How does a small protein hold on to a surface that offers both the backbone of a β-strand and a spread of greasy and charged side chains? The backbone asks for well-aligned hydrogen bonds, the hydrocarbon for cover from water, and the charges for solvent or a partner. Our target is an Rpn family recombination-promoting nuclease/putative transposase from Clostridium gasigenes, possibly a single domain of it. All structures and outcomes here are computed by a predictive model, and real binding may differ.

The target sequence: MNNIHDKGYKDLYSNEEVIFFVLLEFQSTVDYSMPIRLFFYISEILRREVDPEIIKAKNKNIKIPAVVPIVLYNGKKPWDAEVTFRKIVSKEEIFGNGLFDFTYDIIDINNNYSKEILLADKGEVVKVVANNSNMIKEMEEKAEIRGEIRGEIRGKAESLIRLLTKKFSVVPKKYEDNIKKLSEETIDQITIDIFDINSLSELDKYIE

The starting binder, a 65-residue miniprotein and our first working design: SPRSLPAVLEVRMRWVEDEDGEVPEIELEQKPPSLLAGIPPDDEPIELDPEQMEFIRQLLVVRFR

In silico complex, binder last:
Amino acid sequence: MNNIHDKGYKDLYSNEEVIFFVLLEFQSTVDYSMPIRLFFYISEILRREVDPEIIKAKNKNIKIPAVVPIVLYNGKKPWDAEVTFRKIVSKEEIFGNGLFDFTYDIIDINNNYSKEILLADKGEVVKVVANNSNMIKEMEEKAEIRGEIRGEIRGKAESLIRLLTKKFSVVPKKYEDNIKKLSEETIDQITIDIFDINSLSELDKYIE
Amino acid sequence: SPRSLPAVLEVRMRWVEDEDGEVPEIELEQKPPSLLAGIPPDDEPIELDPEQMEFIRQLLVVRFR
């Protein structure tokens, strides 16, 4: 019973709405670079959603919306990547309290929903996951297909680098790194065109 | 190689009282995938269907309870 006489009772008459963002990352394999990837995305969300006029106002009471990073992981191996940004910073211990840091939530669907990051009751998380089993199975299938596609693209890039090395004797690291960033379609096209490519500089048109 | 872009959800949350104490009431809206376009790594967008959105809403209710 919520009434005017219950002063100790928690009252929700302050019904302010909180608006914030969730950054939701889906993973089927462990990504050890996850903290830096999330930082780039968090930064862009804030850049796009924080009105520059708020910054220009120089208000001492400035507030920005929260960005809560959550990783949903359905791979079979336990998620053993670092969940705290400073843990992937080289020699982080020498920088003390001034080092930028954040922690993300990891939901490791197949490996007991790692508890160190979740603030919620684990029993409730298990219940939510169980109630959505069909959808989680679909996410798992999508992640497997995505992982297979990524592995195929990487294999094609590596094969192309070997072909170019055979043809030109040496492939500078700059070109190797650029080839690894190309789309599957572009990698395939360079491979098809290999006998018509007479110098490594001719790759520049595919990279642009 | 391309990676999938994460989903960005705008969350509108209010605290309401029920039999078991304060619980969050949550509404979700997915921000356009173009919000993250052009930043490295540049990945393909993901669109969430209503069933996936409801799952995420339930997770957030538990997360903030």

## Positions 11 and 46

What happens with alanine in place of the binder's Val11 and lysine in place of its Ile46? Val11 pairs its backbone with target Phe20 and packs against Phe20 and Val22, while Ile46 rests on target Phe26.

The mutant ranks about level and is set aside. Ala11 keeps the backbone bond and the Phe20 packing but loses Val22, and Lys46 finds no steady partner. New packing elsewhere, including on target Leu24, may compensate.

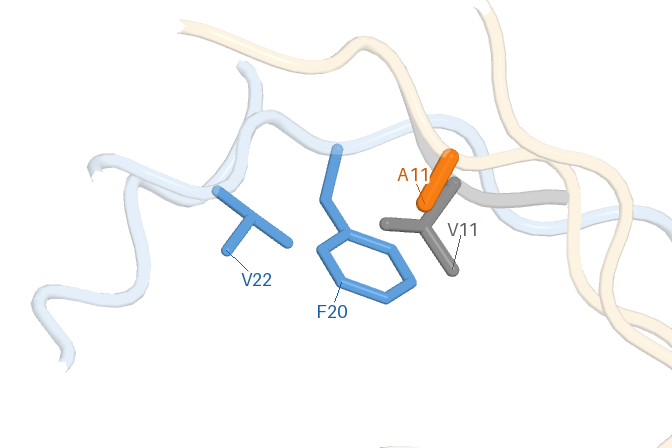
Alanine in place of Val11 beside target Phe20 and Val22, with the old side chain gray, the new one orange and target residues blue. These views use one predicted model apiece and draw its polar contacts as dashes; the text goes by what most predictions agree on, which may be fewer bonds.

## Position 34

Does it matter if the binder has glutamate in place of Ser34, a loop residue that only grazes target Arg48?

The prediction hardly moves, and the serine stays. Glu34 makes no lasting contact, so a nearby arginine is no guarantee of a salt bridge.

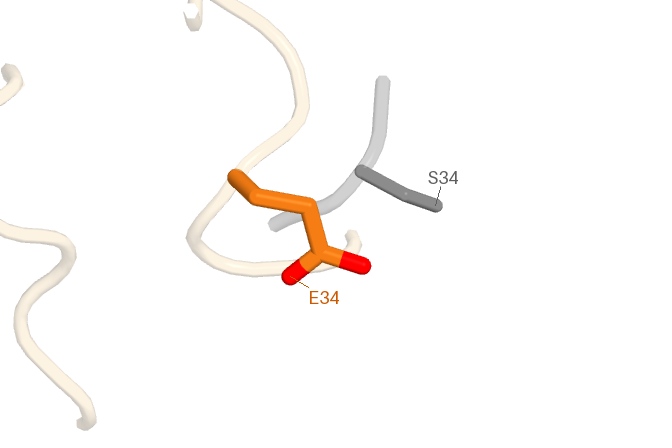
Glutamate in place of Ser34, with no target residue close enough to draw.

## Positions 11 and 17

How about leucine in place of Val11, with tyrosine in place of Glu17? In the binder's strand, the valine lies on target Phe20 and Val22, and the glutamate has no regular partner.

Predicted affinity is essentially unchanged, so neither change is kept. Leu11 reproduces the valine's contacts, and Tyr17 merely brushes target Asp11 and Ser14. One aliphatic side chain seems to stand in for another.

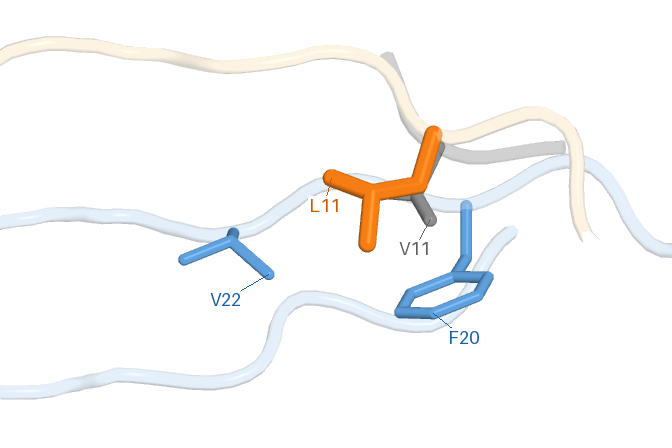
Leucine in place of Val11, with target Phe20 and Val22.

## Lysine at position 11

And what of lysine in place of the binder's Val11, over the same target Phe20 and Val22?

This mutant ranks lower and is dropped. The model cannot place it confidently, so there are no contacts to read. Since mutants carrying alanine or leucine hold level, the likely trouble is a charge forced against nonpolar side chains.

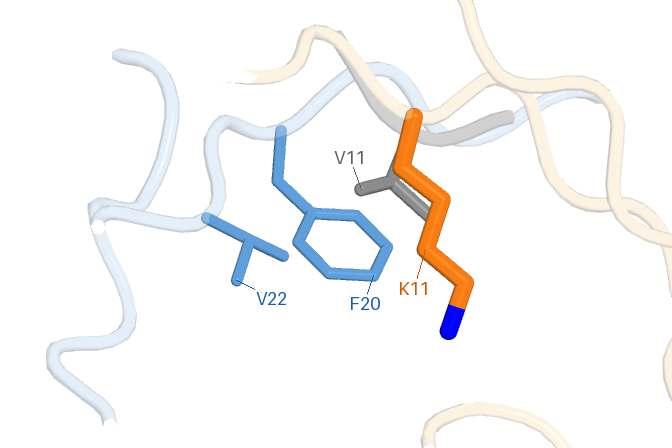
Lysine in place of Val11, with target Phe20 and Val22.

## Position 5

What follows from phenylalanine in place of Leu5, which begins the binder's first strand and scarcely reaches target Tyr41?

Predicted affinity increases greatly, and this becomes the working design. Phe5 makes backbone hydrogen bonds to target Glu25 and Phe26, and packs against Phe26, Ala143 and Glu144. Next door, binder Ser4 gains hydrogen bonds to target Glu25 and Tyr41. The ring probably settles between the target's strand and helix, holding the backbone where it can extend the strand pairing.

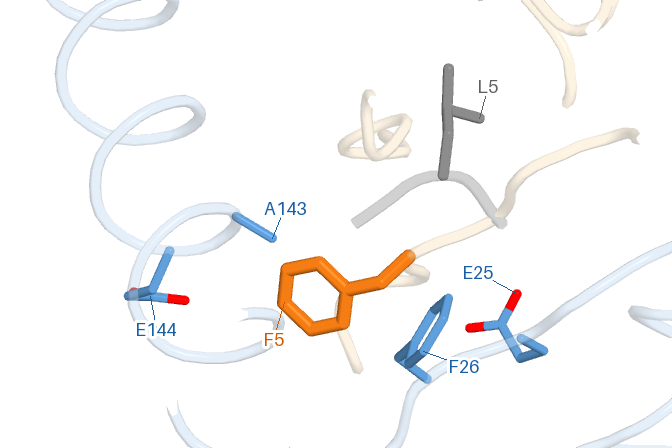
Phenylalanine in place of Leu5, the old binder laid onto the new pose, with target Glu25, Phe26, Ala143 and Glu144.

## Position 42

What does the binder make of glycine in place of Asp42, a loop residue in faint contact with target Arg154?

It comes out ahead in the prediction, and the glycine is carried forward. Gly42 has no steady contact here, but binder Leu35 now packs on target Ile45, and binder Leu48 on target Phe26. Glycine allows backbone angles that other residues resist, which may let the loop settle, though the contacts give no direct explanation.

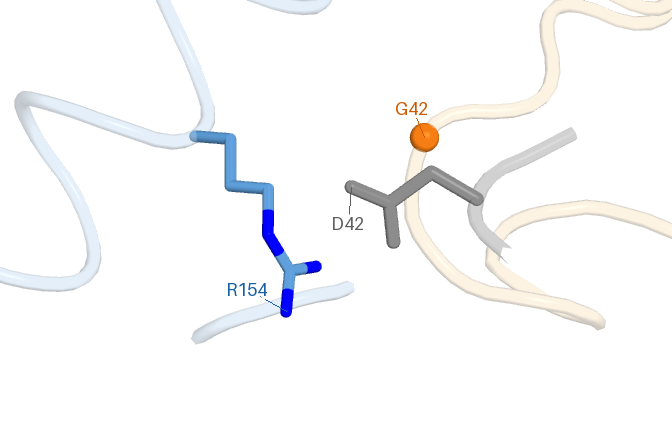
Glycine in place of Asp42, with target Arg154.

## Positions 5 and 52

Suppose the binder takes isoleucine in place of Phe5 and glutamate in place of Gln52: what then? Phe5 pairs with target Phe26 and packs on it and Ala143, while Gln52, in the binder's helix, lies against target Met135 and Met139.

The mutant falls far behind in the prediction and is discarded. Ile5 has no stable contact, even through its backbone. Glu52 still touches both methionines and adds a salt bridge to target Lys142. Losing the anchor at position 5 is the likelier cause, but a charge beside methionines could also cost something, and the changes are not tested apart.

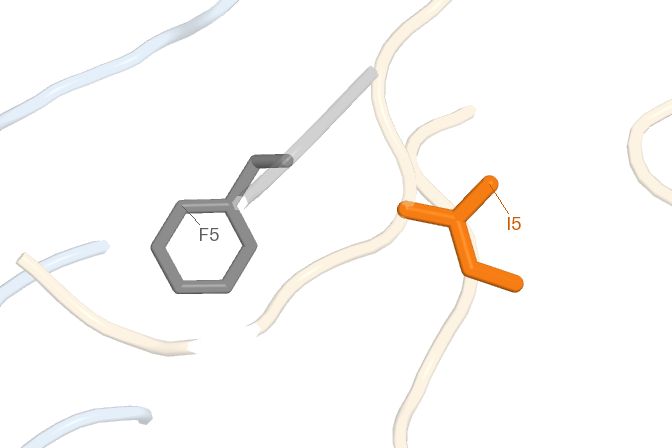
Isoleucine in place of Phe5, the old binder laid onto the new pose, with no target residue near enough to draw.

## Positions 2 and 60

Where do we land with threonine in place of Pro2 and aspartate in place of Leu60? The binder's proline just skims target Asp31, and its leucine packs from the helix onto target Val22.

Predicted affinity decreases sharply, and we keep the working design. Neither new residue holds a contact, the binder shifts, and its Phe5 loses the backbone bond to target Phe26. A carboxylate facing a hydrophobic strand is the natural suspect, although the threonine may share the blame.

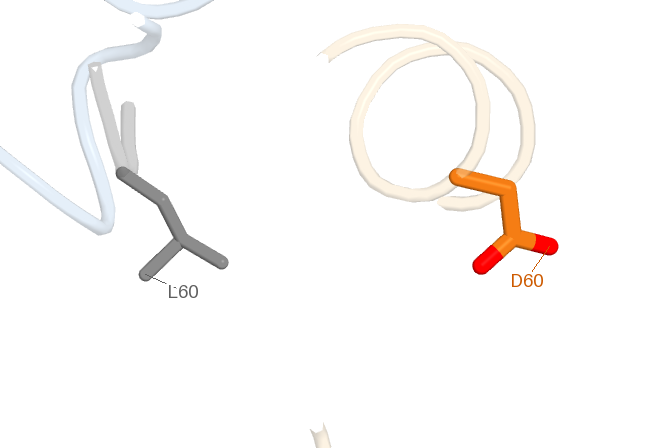
Aspartate in place of Leu60, the old binder laid onto the new pose, with no target residue in drawing range.

## Positions 6 and 15

What comes of isoleucine in place of Pro6 and asparagine in place of Trp15? Both belong to the binder's first strand, the proline packing on target Tyr41 and the tryptophan hardly meeting target Asn15.

The pair ranks higher, and both changes join the working design. Ile6 keeps the Tyr41 contact, the new asparagine lightly touches target Tyr13 and Ser14, and binder Phe5 now reaches target Met139. Isoleucine suits a strand better than proline does, and shedding a little-used tryptophan might also help, so neither gets sole credit.

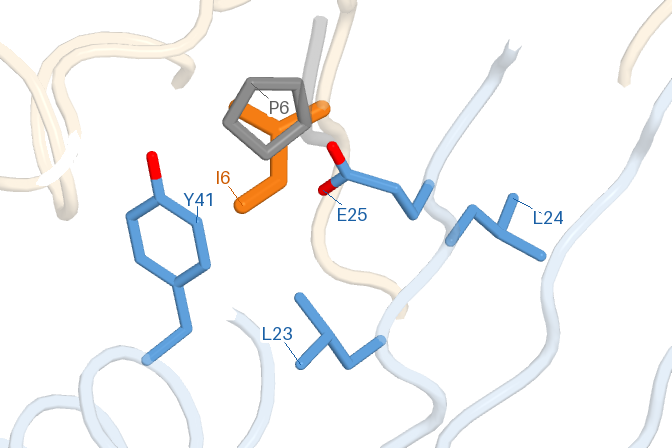
Isoleucine in place of Pro6, with target Leu23, Leu24, Glu25 and Tyr41.

## Phenylalanine at position 52

How does the binder respond to phenylalanine in place of Gln52, which now packs only on target Met135?

The ranking stays about the same, and glutamine remains. Phe52 touches target Phe26, Leu72, Met135, Ile136 and Met139, yet binder Phe5 loses target Met139 and Glu140. Perhaps the rings compete for one patch, trading packing without a net gain.

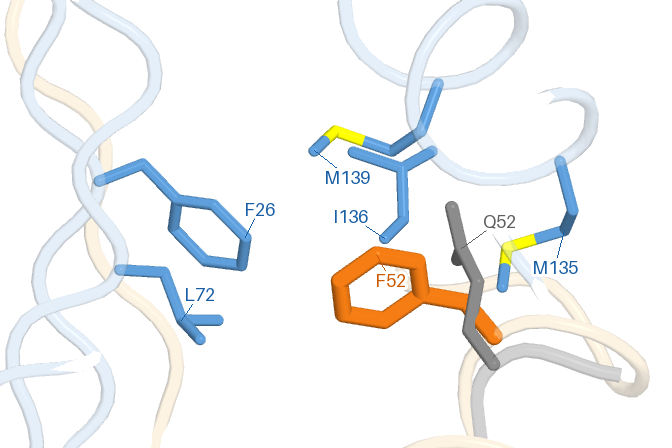
Phenylalanine in place of Gln52, with target Phe26, Leu72, Met135, Ile136 and Met139.

## Methionine at position 52

What about flexible methionine in place of the binder's Gln52, against the same target Met135?

The prediction shows no real difference, so the change is left out. Met52 spreads onto target Ile136 and Met139, while binder Phe5 again gives up Met139 and Glu140. Extra hydrophobic bulk here appears to buy little.

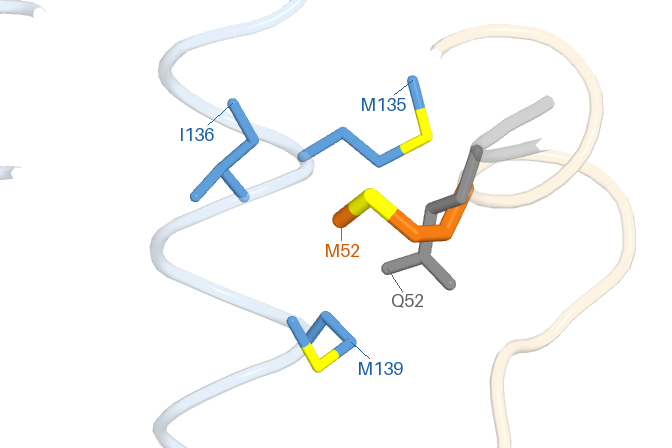
Methionine in place of Gln52, with target Met135, Ile136 and Met139.

## Position 12

What is the effect of methionine in place of Arg12, a binder strand residue lying across target Ile19?

Predicted affinity decreases, and arginine is retained. Met12 only grazes target Glu17, Val18 and Ile19. Arginine may fit because its long stem covers the isoleucine while its charge sits near target Glu17, its salt-bridge partner in the starting design.

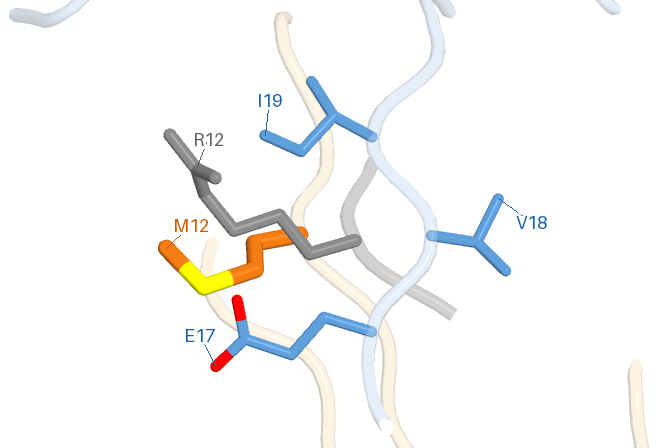
Methionine in place of Arg12, with target Glu17, Val18 and Ile19.

## Tyrosine at position 35

How does tyrosine in place of Leu35 fare? This binder loop residue packs on target Arg48 and hydrogen-bonds to it through the backbone.

It comes out even in the prediction and is not adopted. Tyr35 keeps both interactions and adds a hydrogen bond to target Glu49. That bond probably earns little, because water can satisfy the same groups.

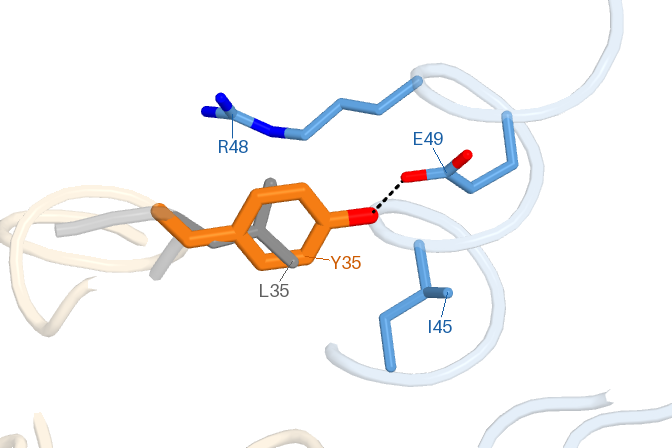
Tyrosine in place of Leu35, with target Ile45, Arg48 and Glu49.

## Positions 5 and 17

What if the binder has methionine in place of Phe5 and phenylalanine in place of Glu17? Phe5 lies against target Phe26, Met139, Glu140 and Ala143, and the glutamate packs on target Tyr13, near the like charge of target Asp11.

This mutant ranks alongside the working design, which stands. Met5 preserves the backbone bond to Phe26 and the packing on Phe26 and Ala143, and Phe17 stays on Tyr13. Unbranched methionine may reach where leucine and isoleucine do not, though relief of repulsion at position 17 could mask a loss.

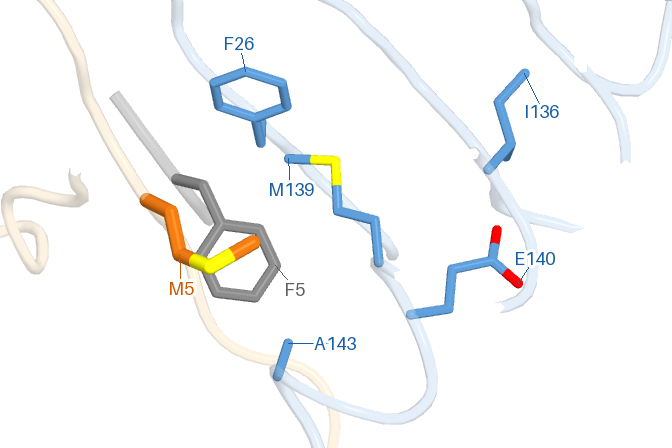
Methionine in place of Phe5, with target Phe26, Ile136, Met139, Glu140 and Ala143.

## Position 65

What happens with serine in place of Arg65, the binder's terminal residue, which forms a salt bridge with target Asp121?

Little changes in predicted affinity, and the arginine stays. Ser65 loses the bridge and just brushes target Ala120. An ion pair at a mobile chain end is probably worth little.

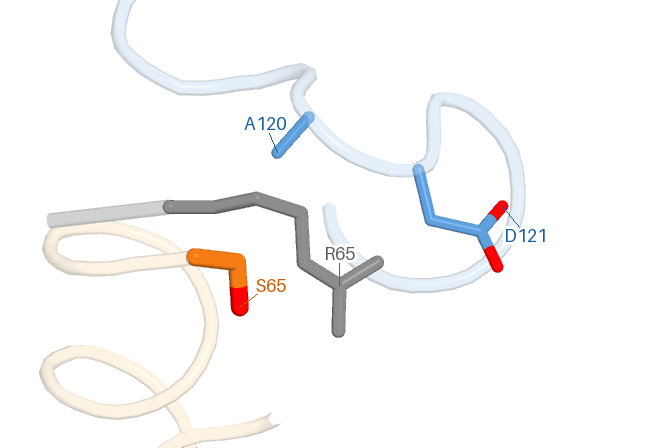
Serine in place of Arg65, with target Ala120 and Asp121.

## Phenylalanine at position 35

And how does the binder do with phenylalanine in place of Leu35, the residue on target Arg48?

It ranks neither clearly higher nor lower, and leucine is kept. Phe35 holds the backbone bond and packs on target Ile45, Arg48 and Glu49, but neighbouring binder Leu36 loses target Tyr41, Glu44 and Ile45. The gain and the loss plausibly cancel.

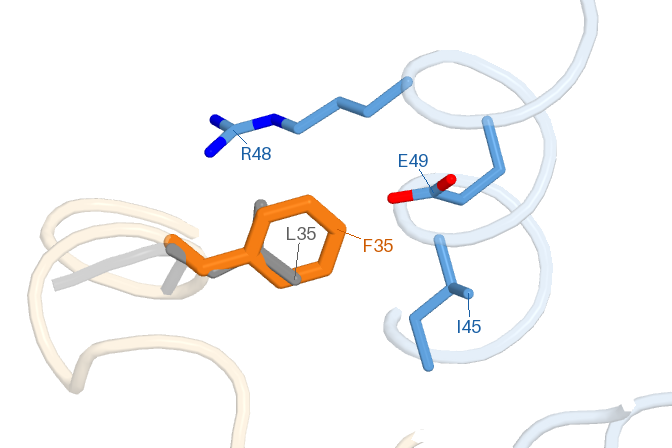
Phenylalanine in place of Leu35, with target Ile45, Arg48 and Glu49.

## What this target wants

The best design overall carries phenylalanine in place of Leu5, isoleucine in place of Pro6, asparagine in place of Trp15 and glycine in place of Asp42. It ranks far higher than the start, with a confidently predicted interface.

Its sequence: SPRSFIAVLEVRMRNVEDEDGEVPEIELEQKPPSLLAGIPPGDEPIELDPEQMEFIRQLLVVRFR

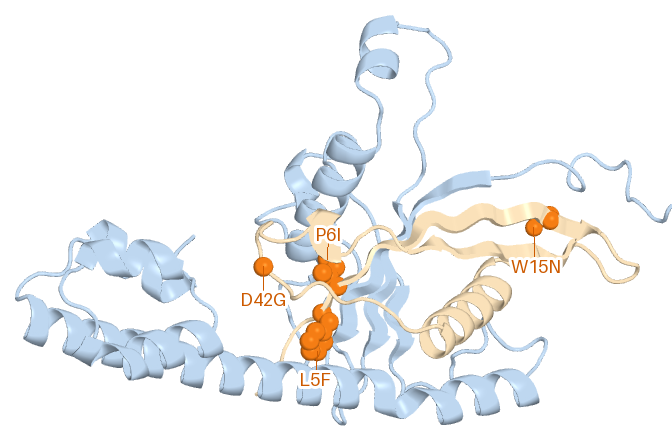
The whole final complex, with the target pale blue, the binder pale orange and the side chains that differ from the start as orange spheres.

The predictions favor a binder strand whose positions 5, 7, 9, 11 and 13 pair with the backbone of target Phe26, Leu24, Val22, Phe20 and Val18. Position 5 wants a large hydrophobic side chain reaching target Phe26 and Ala143: phenylalanine has the clearest support, and methionine may serve. Position 11 suits an aliphatic residue and position 12 arginine. Glycine is favored at 42, and Ile6 and Asn15 are favored as a pair. Binder Phe55, Ile56, Leu60 and Phe64 add hydrophobic cover from the helix, though only Leu60 among them is varied.

The predictions argue against charge facing target Phe20 and Val22, clearly at binder position 11 and probably at 60, and against leucine or, probably, isoleucine at 5. Larger side chains at 35 and 52 and the salt bridge at 65 make little predicted difference, so added contacts deserve a check on what their neighbours lose.